The target was a PIN domain-containing protein from Alphaproteobacteria.

Target sequence: MKALDHLTLEQLEKDVWPDPNCTSHVVTTCHQLRKKRIGDFCVEDLRIMLSQSIGVQYLLPKAIEILRENPFAEGDFFEGDLLVAVSRHPENASLLASQDRDHLRIACVTAVKSRDPTLRGSDLSLVESLIRKLDGNTCK

Starting nanobody, numbered sequentially along the chain: DVQLQESGGGLVQAGGSLRLSCAASGSTISDYYVGWWRQAPGKEREFVARIRIDGKTKLADSVKGRFTISIDSAENTLALQMNRLKPEDTAVYYCFAYDYNEYWGQGTQVTVSS

Co-folded model of the target and the binder:
């Protein structure tokens, strides 16, 4: 079923990062998550790694499964922070199989149509822009 | 928090080169996901290039082979070397950094004449 869930990103990418020489929370957390089994990732783990475009090939499909069920899935910061993190990197959509691209598009559209007040301003603009890029790839 | 200031834009002939710089203050730039976006008149912002916190880079297909992105740790600056410029590269170029929040510079105009 989820054959890769017992593997870490270090194993999947065959890339072991050197020890960090800084103490920033984001850098330290990303280094730790490189060594965590991807099947054990919670929403916040996905949010932080995808916000940094790390592990996208393996983590973005997992995030899309969550977003299919709830476009407003929440990590540590706010309702919808996972979708916002994904939306900041529209350039990563090219890594998706067509089925996952379709599921992501649907989640984005659902979020925008809900008119939830937590999705507004620049965050709303990011999600709307991602919809257009997903549509643009199919319209030529 | 990080503050970003772009420089190096200007007018250049097609086929020419420019080097953009983005000076960071308040924080170490290499601790952030950093990069460049651009916006041409009447268009949405488009991705140009970025560097991850592990140092790996990505460039948009439209600029691969022509643009290079790098960090100068000693100067705490992000650079974009732009070679073989085309009129289609005309845009305002924005430096960005991201952790949990977005940080953007003010933008620098690049104009490529034919």
């Amino acid at each position: 079923m989820k054959a890769l869930d017992h593997l870490t990103l270090e194993q999947l990418e065959k890339d072991v990062w050197p020890d960090p020489n800084c103490t920033s929370h984001v850098v330290t957390t990303c280094h730790q998550l490189r060594k965590k089994r991807i099947g054990d990732f919670c929403v916040e783990d996905l949010r932080i790694m995808l916000s940094q475009s790390i592990g996208v090939q393996y983590l973005l499909p997992k995030a899309i499964e969550i977003l299919r069920e709830n476009p407003f899935a929440e990590g540590d910061f706010f309702e919808g922070d996972l979708l916002v993190a994904v939306s900041r990197h529209p350039e990563n959509a090219s890594l998706l199989a067509s089925q996952d691209r379709d599921h992501l598009r649907i989640a984005c559209v659902t979020a925008v149509k809900s008119r939830d007040p937590t999705l507004r301003g620049s965050d709303l603009s990011l999600v709307e822009s991602l919809i257009r890029k997903l549509d643009g790839n199919t319209c030529k | 928090d990080v503050q970003l200031q772009e420089s190096g834009g200007g007018l250049v002939q097609a086929g020419g080169s420019l080097r953009l710089s983005c000076a960071a203050s308040g924080s170490t730039i290499s601790d952030y996901y950093v990069g460049w976006w651009r916006q041409a008149p009447g268009k949405e912002r488009e991705f140009v290039a970025r560097i991850r916190i592990d140092g790996k880079t990505k460039l948009a297909d439209s600029v691969k082979g022509r643009f290079t992105i790098s960090i100068d740790s000693a100067e705490n600056t992000l650079a974009l070397q732009m070679n073989r410029l085309k009129p289609e590269d005309t845009a305002v170029y924005y430096c960005f950094a991201y952790d949990y929040n977005e940080y953007w510079g003010q933008g620098t105009q690049v104009t490529v004449s034919s």

All structures and binding effects described here were computed from predicted complexes rather than measured.

The first mutant combined I53M and K58H in CDR2, and the modelled interface deteriorated sharply. The binder's I53 had nestled among target residues W17, V27, C30 and I54. Methionine kept these neighbors and also reached V26 and Q52, while H58 largely gave up lysine's contact with target E91. Elsewhere, the binder's D31, W37 and F47 lost contacts, suggesting that a local gain came with a poorer overall fit. The starting design remained the baseline.

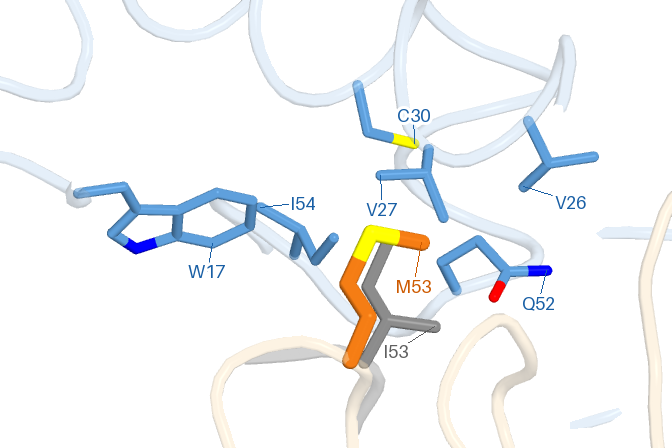
I53M beside target W17, V26, V27, C30, Q52 and I54, with the old side chain gray, the new one orange and the target's residues blue. Here and below, any dashes link polar atoms that lie close in one sampled model; the text follows the consensus of the predictions, so the two can differ.

R52P, also in CDR2, was predicted to be severely deleterious. The arginine had lain against target S53 and I54 and hydrogen-bonded to the S53 backbone. With proline, the model could not place the nanobody reliably. Proline cannot donate that bond, and its ring may also have distorted the loop.

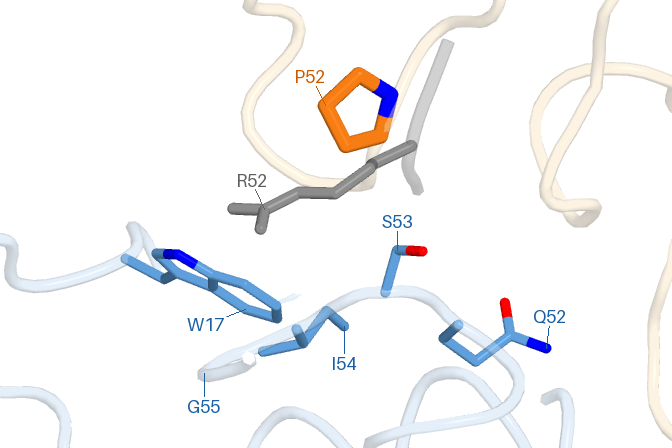
R52P, overlaid on the earlier design's pose, near target W17, Q52, S53 and I54.

With D31T in CDR1 and E102G in CDR3, the modelled interface improved. Where D31 had touched only target C22, threonine also met S24 and V27, a setting that plausibly suited its methyl group. Glycine surrendered the salt bridge from E102 to target R88, so that bridge was evidently dispensable. The binder's Y98 gained a backbone hydrogen bond to target Q52, while its K58 lost contact with E91. Neither mutation could be credited separately, and both entered the baseline.

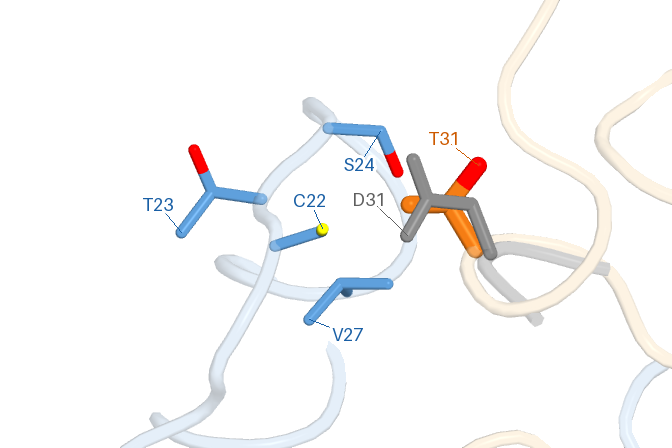
D31T beside target C22, T23, S24 and V27.

The CDR2 mutation R50G was predicted to boost binding. The arginine had only grazed target S53, and glycine made no lasting contact. The changes appeared nearby: the binder's Y33 gained a backbone hydrogen bond to target Q52 while losing its hydrogen bond to H89, and K58 formed one with target N92. Removing a bulky, little-used side chain may have let its neighbors settle. G50 was carried forward.

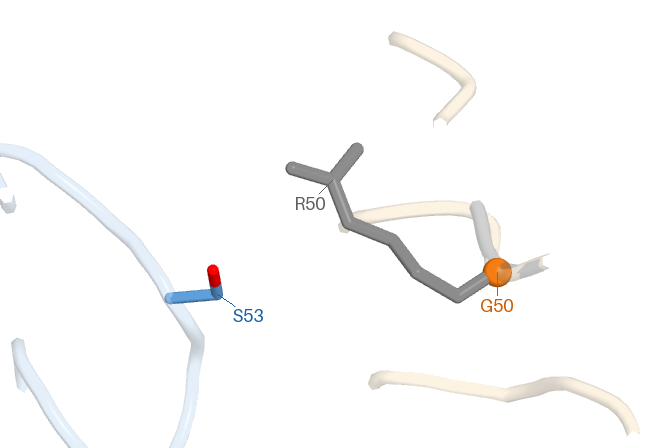
R50G beside target S53.

A mutant carrying I53V, D54F and K56R in CDR2 underperformed badly in silico. In the baseline, I53 filled its hydrophobic site, D54 touched and hydrogen-bonded to target W17, and K56 formed a salt bridge with target D15. The mutant had no trustworthy docking arrangement, so the effects of shortening one side chain and enlarging the others could not be separated.

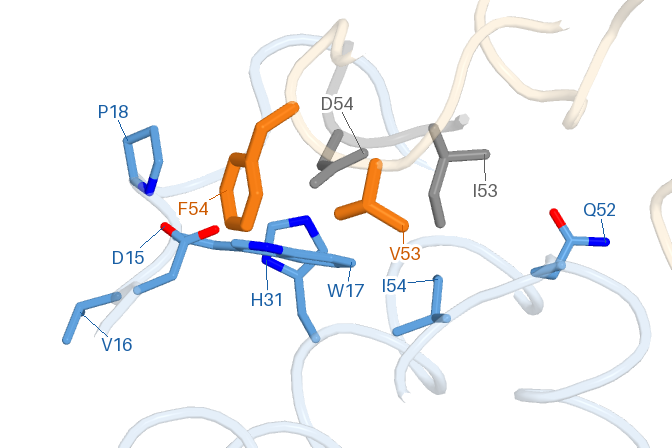
I53V and D54F, overlaid on the earlier design's pose, near target D15, W17, P18 and I54.

Combining I53G in CDR2 with Y98I and Y100H in CDR3 made the nanobody far less likely to bind, by the model. Y98 had rested against target R88 and H89, while Y100 had hydrogen-bonded to H25 and covered V26, R47, I48 and F77. No dependable complex emerged. Stripping nonpolar surface from both loops at once was a plausible cause.

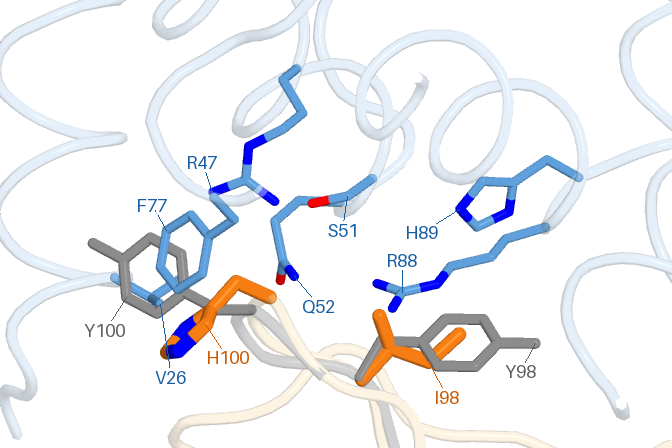
Y100H and Y98I, overlaid on the earlier design's pose, near target V26, R47, F77, R88 and H89.

The CDR2 pair R52S and I53Y was predicted to diminish binding greatly, and its placement on the target was uncertain. Serine was probably too short to reproduce arginine's hydrogen bond to the target S53 backbone, and tyrosine may have crowded the site between target W17, V27, C30 and I54.

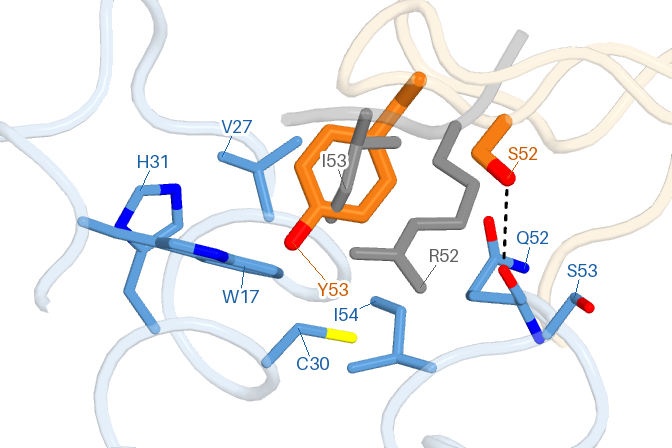
I53Y and R52S near target W17, V27, C30, S53 and I54.

When K56R in CDR2 was paired with Y100E in CDR3, the modelled interface deteriorated markedly. R56 preserved the salt bridge to target D15. E100 kept the hydrogen bond to target H25 and still touched V26 and F77, but lost R47, I48 and the backbone bond to R88. The binder's I53 also parted from W17. A carboxylate in largely nonpolar surroundings was the likelier culprit, though it was not tested alone.

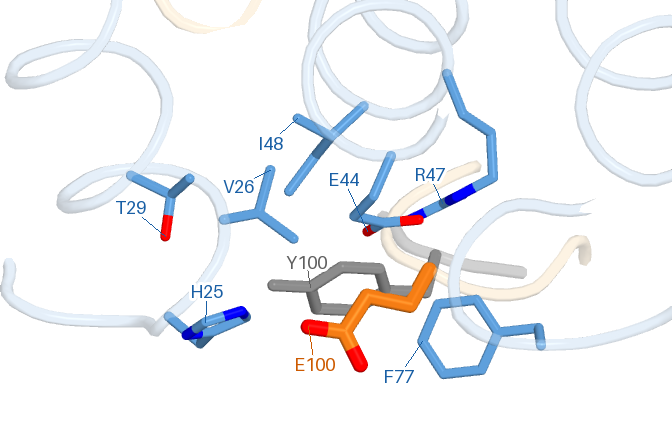
Y100E beside target H25, V26, R47, I48 and F77.

The CDR3 mutant Y98F, Y100I and N101D outperformed the baseline in silico. F98 retained tyrosine's contacts with target R88 and H89 and its backbone bond to Q52, so the hydroxyl seemed unnecessary. I100 let go of target H25, V26 and I48, kept R47, F77 and the backbone bond to R88, and added F78. A branched hydrophobic side chain plausibly suited these phenylalanines. D101, like the asparagine, only brushed R88. Elsewhere, the binder's W37 gained target L126, while T31 lost C22 and D99 lost a backbone bond to Q52. All three mutations joined the baseline.

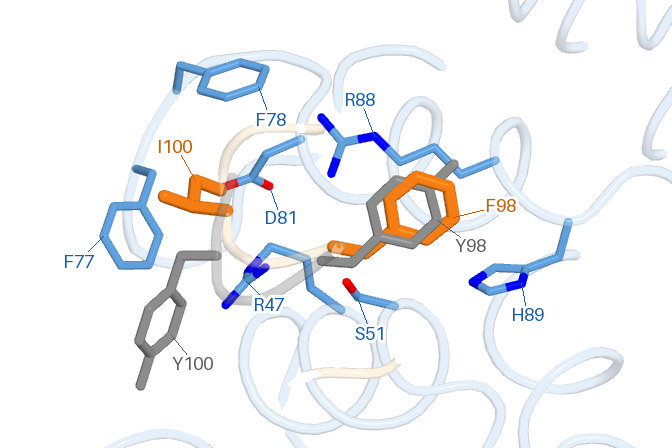
Y100I and Y98F beside target R47, F77, F78, R88 and H89.

S30D in CDR1, D54E in CDR2 and F98L in CDR3 were together predicted to be strongly deleterious. Position 30 lost only a marginal contact with target C22. E54 still touched target W17 but no longer hydrogen-bonded to it, and L98 met S51 and R88 but missed H89. The binder's W37 also lost L126, and D99 lost its backbone bond to R88. Keeping a charge or a hydrophobic character was apparently insufficient when the shape changed.

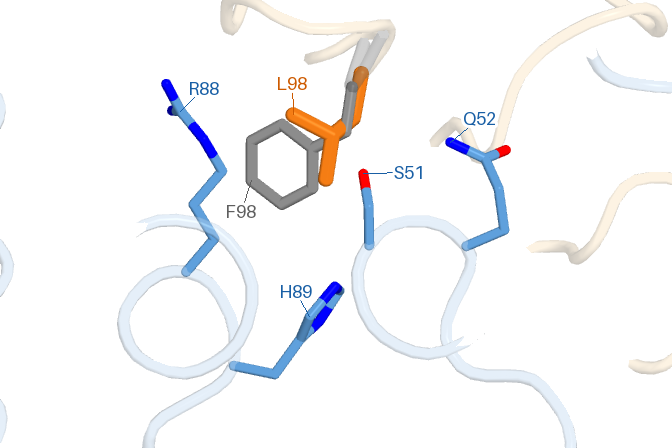
F98L beside target S51, Q52, R88 and H89.

With D99E and G102R in CDR3, the nanobody was much less likely to bind, by the model. E99 kept the backbone bond to target R88. Unlike glycine, R102 reached target L126, hydrogen-bonded to S122 and formed a salt bridge with D123, but it also pressed its positive charge against R88. Meanwhile, the binder's I100 lost R47 and F78. Repulsion and poorer seating of the loop may have outweighed the new contacts.

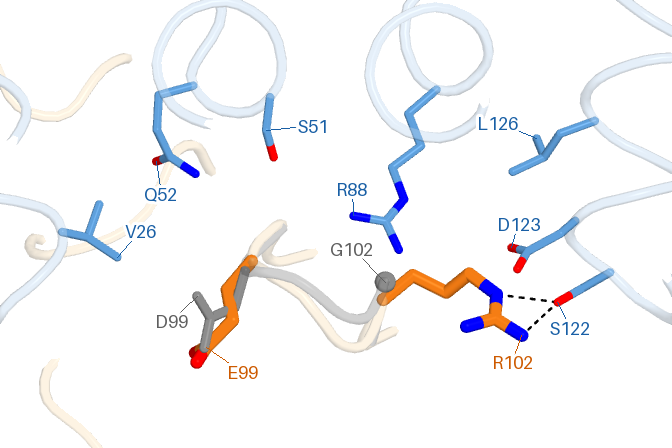
D99E and G102R near target R88, S122, D123 and L126.

On its own, I53W in CDR2 was predicted to diminish binding drastically. The model found no convincing way to dock the mutant. Tryptophan was probably too bulky for the space that isoleucine occupied among target W17, V27, C30 and I54, so hydrophobicity alone did not seem sufficient there.

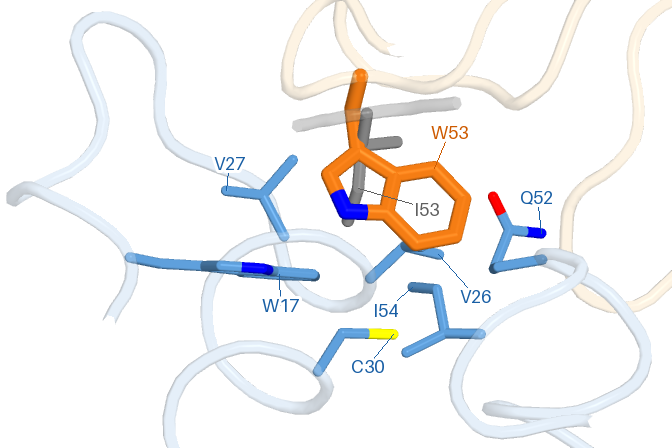
I53W, overlaid on the earlier design's pose, near target W17, V27, C30 and I54.

The mutant with T31D in CDR1, R52G in CDR2 and G102D in CDR3 underperformed in silico. D31 kept threonine's contacts with target S24 and V27, and D102 remained as peripheral to R88 as glycine had been. The clearest loss was at G52, which no longer held target S53 or I54, while the binder's D54 also lost its hydrogen bond to W17. A weaker CDR2 grip was the likely explanation.

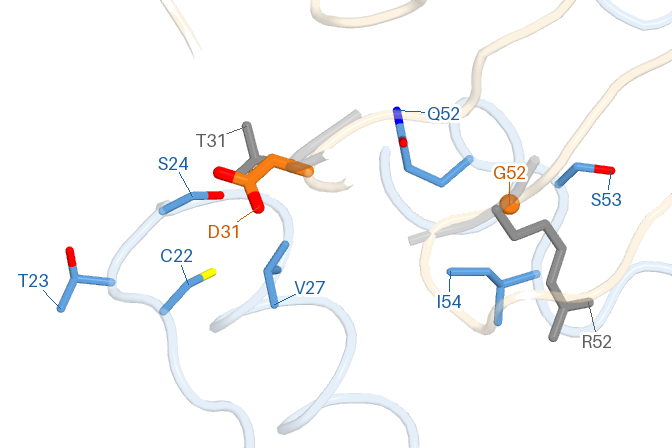
T31D and R52G near target S24, V27, S53 and I54.

The single CDR2 mutation D54T made the modelled interface deteriorate severely, leaving the nanobody's position unresolved. Aspartate had sat near the like charge of target D15, so removing its charge might have seemed attractive. The result suggested that its fit and hydrogen bond to target W17, or its role in shaping the loop, mattered more.

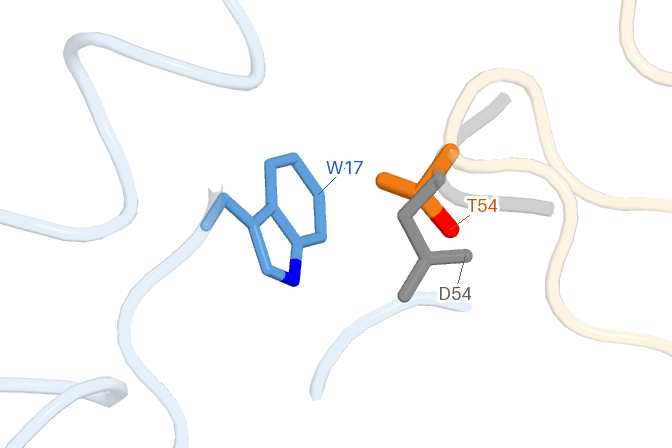
D54T beside target W17.

S30Q in CDR1 was predicted to be neutral. Serine had only skimmed target C22, and glutamine found no steady partner, as might be expected at the edge of an interface. The baseline kept S30.

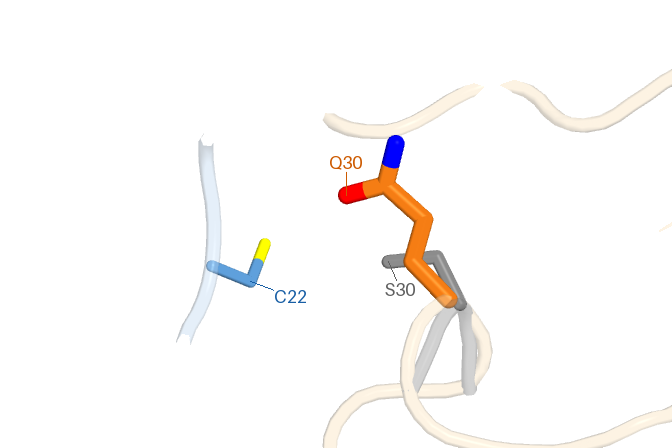
S30Q beside target C22.

Y32F in CDR1 with D101V in CDR3 performed about as well as the baseline in silico and was not adopted. Before and after, position 32 made only glancing contact with target Q52, as did position 101 with R88. The binder's I100 lost R47 and F78 without an evident penalty, a caution against explaining other results by those contacts alone.

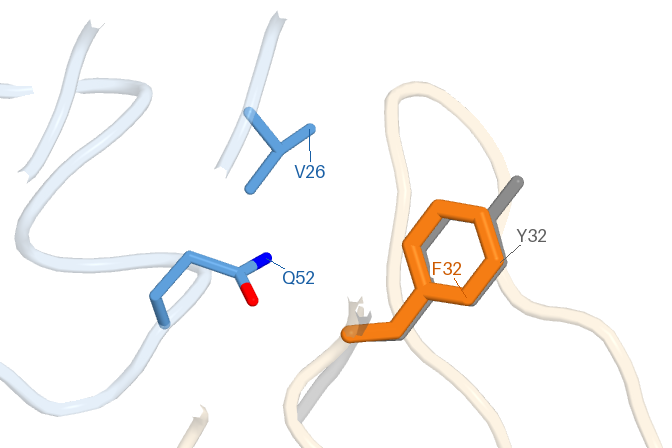
Y32F near target V26 and Q52.

Introducing D54Y in CDR2 with I100L and D101Y in CDR3 was predicted to be highly deleterious. Y54 still touched target W17 and reached P18, exchanging the W17 hydrogen bond for one to the P18 backbone, but the binder's K56 lost its salt bridge to D15. L100 kept F77 and the backbone bond to R88 while losing R47 and F78, and Y101 stayed peripheral. The large ring at 54 may have unsettled CDR2.

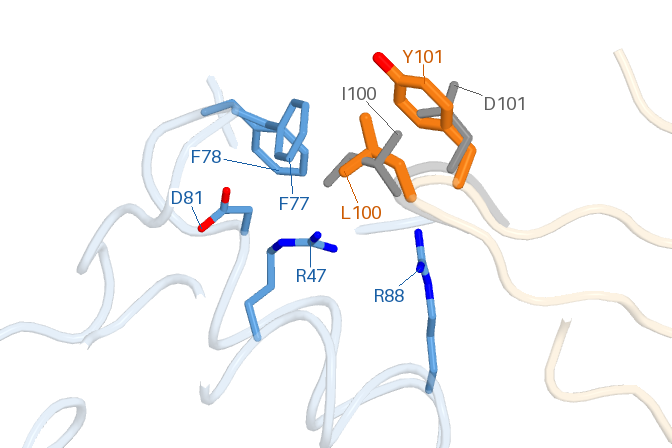
I100L and D101Y near target R47, F77, F78 and R88.

The combination of T31D in CDR1, R52K in CDR2 and F98Y in CDR3 underperformed by a wide margin in silico. Each new residue kept its predecessor's contacts, Y98 added a hydrogen bond to the target R88 backbone, and the binder's K58 gained a salt bridge with E91. Against this, D54 lost its bond to W17, and I100 lost R47 and F78. These contacts did not readily explain so large a decline.

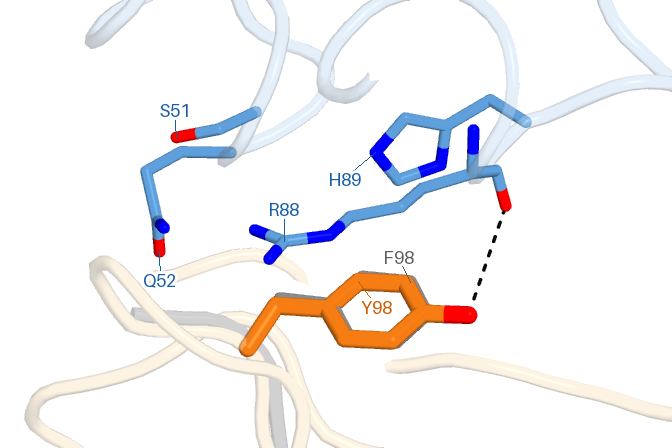
F98Y beside target S51, Q52, R88 and H89.

The best design therefore carried D31T, R50G, Y98F, Y100I, N101D and E102G. It far outperformed the starting nanobody in silico, and its interface was predicted with confidence.

Final sequence: DVQLQESGGGLVQAGGSLRLSCAASGSTISTYYVGWWRQAPGKEREFVAGIRIDGKTKLADSVKGRFTISIDSAENTLALQMNRLKPEDTAVYYCFAFDIDGYWGQGTQVTVSS

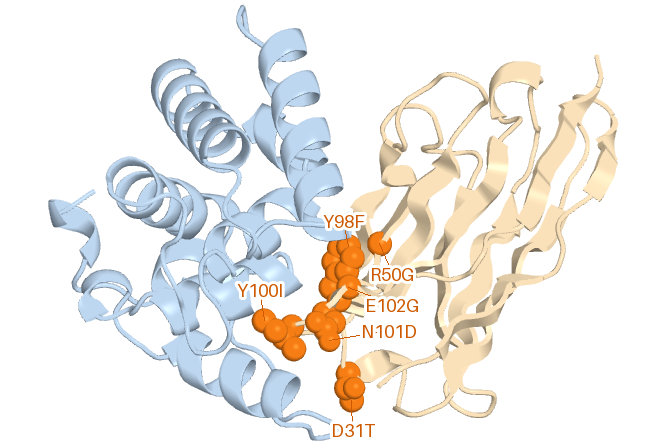
The whole final complex, with the target pale blue, the binder pale orange and side chains that differ from the start as orange spheres.

The predictions favored a closely fitted CDR2: arginine at 52 to reach the target S53 backbone, isoleucine at 53 among W17, V27, C30 and I54, and aspartate at 54 against W17. Every mutant that altered one of these underperformed in silico, although only R52P, I53W and D54T were tested alone. Lysine at 56 supplied a salt bridge to target D15, and glycine was preferred to arginine at 50.

In CDR3, the model favored an aromatic ring at 98 against target R88 and H89, a branched hydrophobic side chain at 100 against F77 and F78, and backbone hydrogen bonds to Q52 and R88. Threonine at 31, facing target S24 and V27, and glycine at 102 were favored as a pair. The binder's Y33 against target Q52, S53 and H89, W37 against P90 and L126, F47 against E91, and E44 paired with R132 completed the modelled interface but were never varied. Positions 30, 32 and 101 appeared more tolerant.

The predictions argued against proline at 52, bulky rings at 53 and replacing D54 merely to escape a nearby like charge. Less certainly, they disfavored a negative charge at 100 and a positive one at 102. Across these mutants, preserving the fit of the loops appeared to matter more than adding contacts.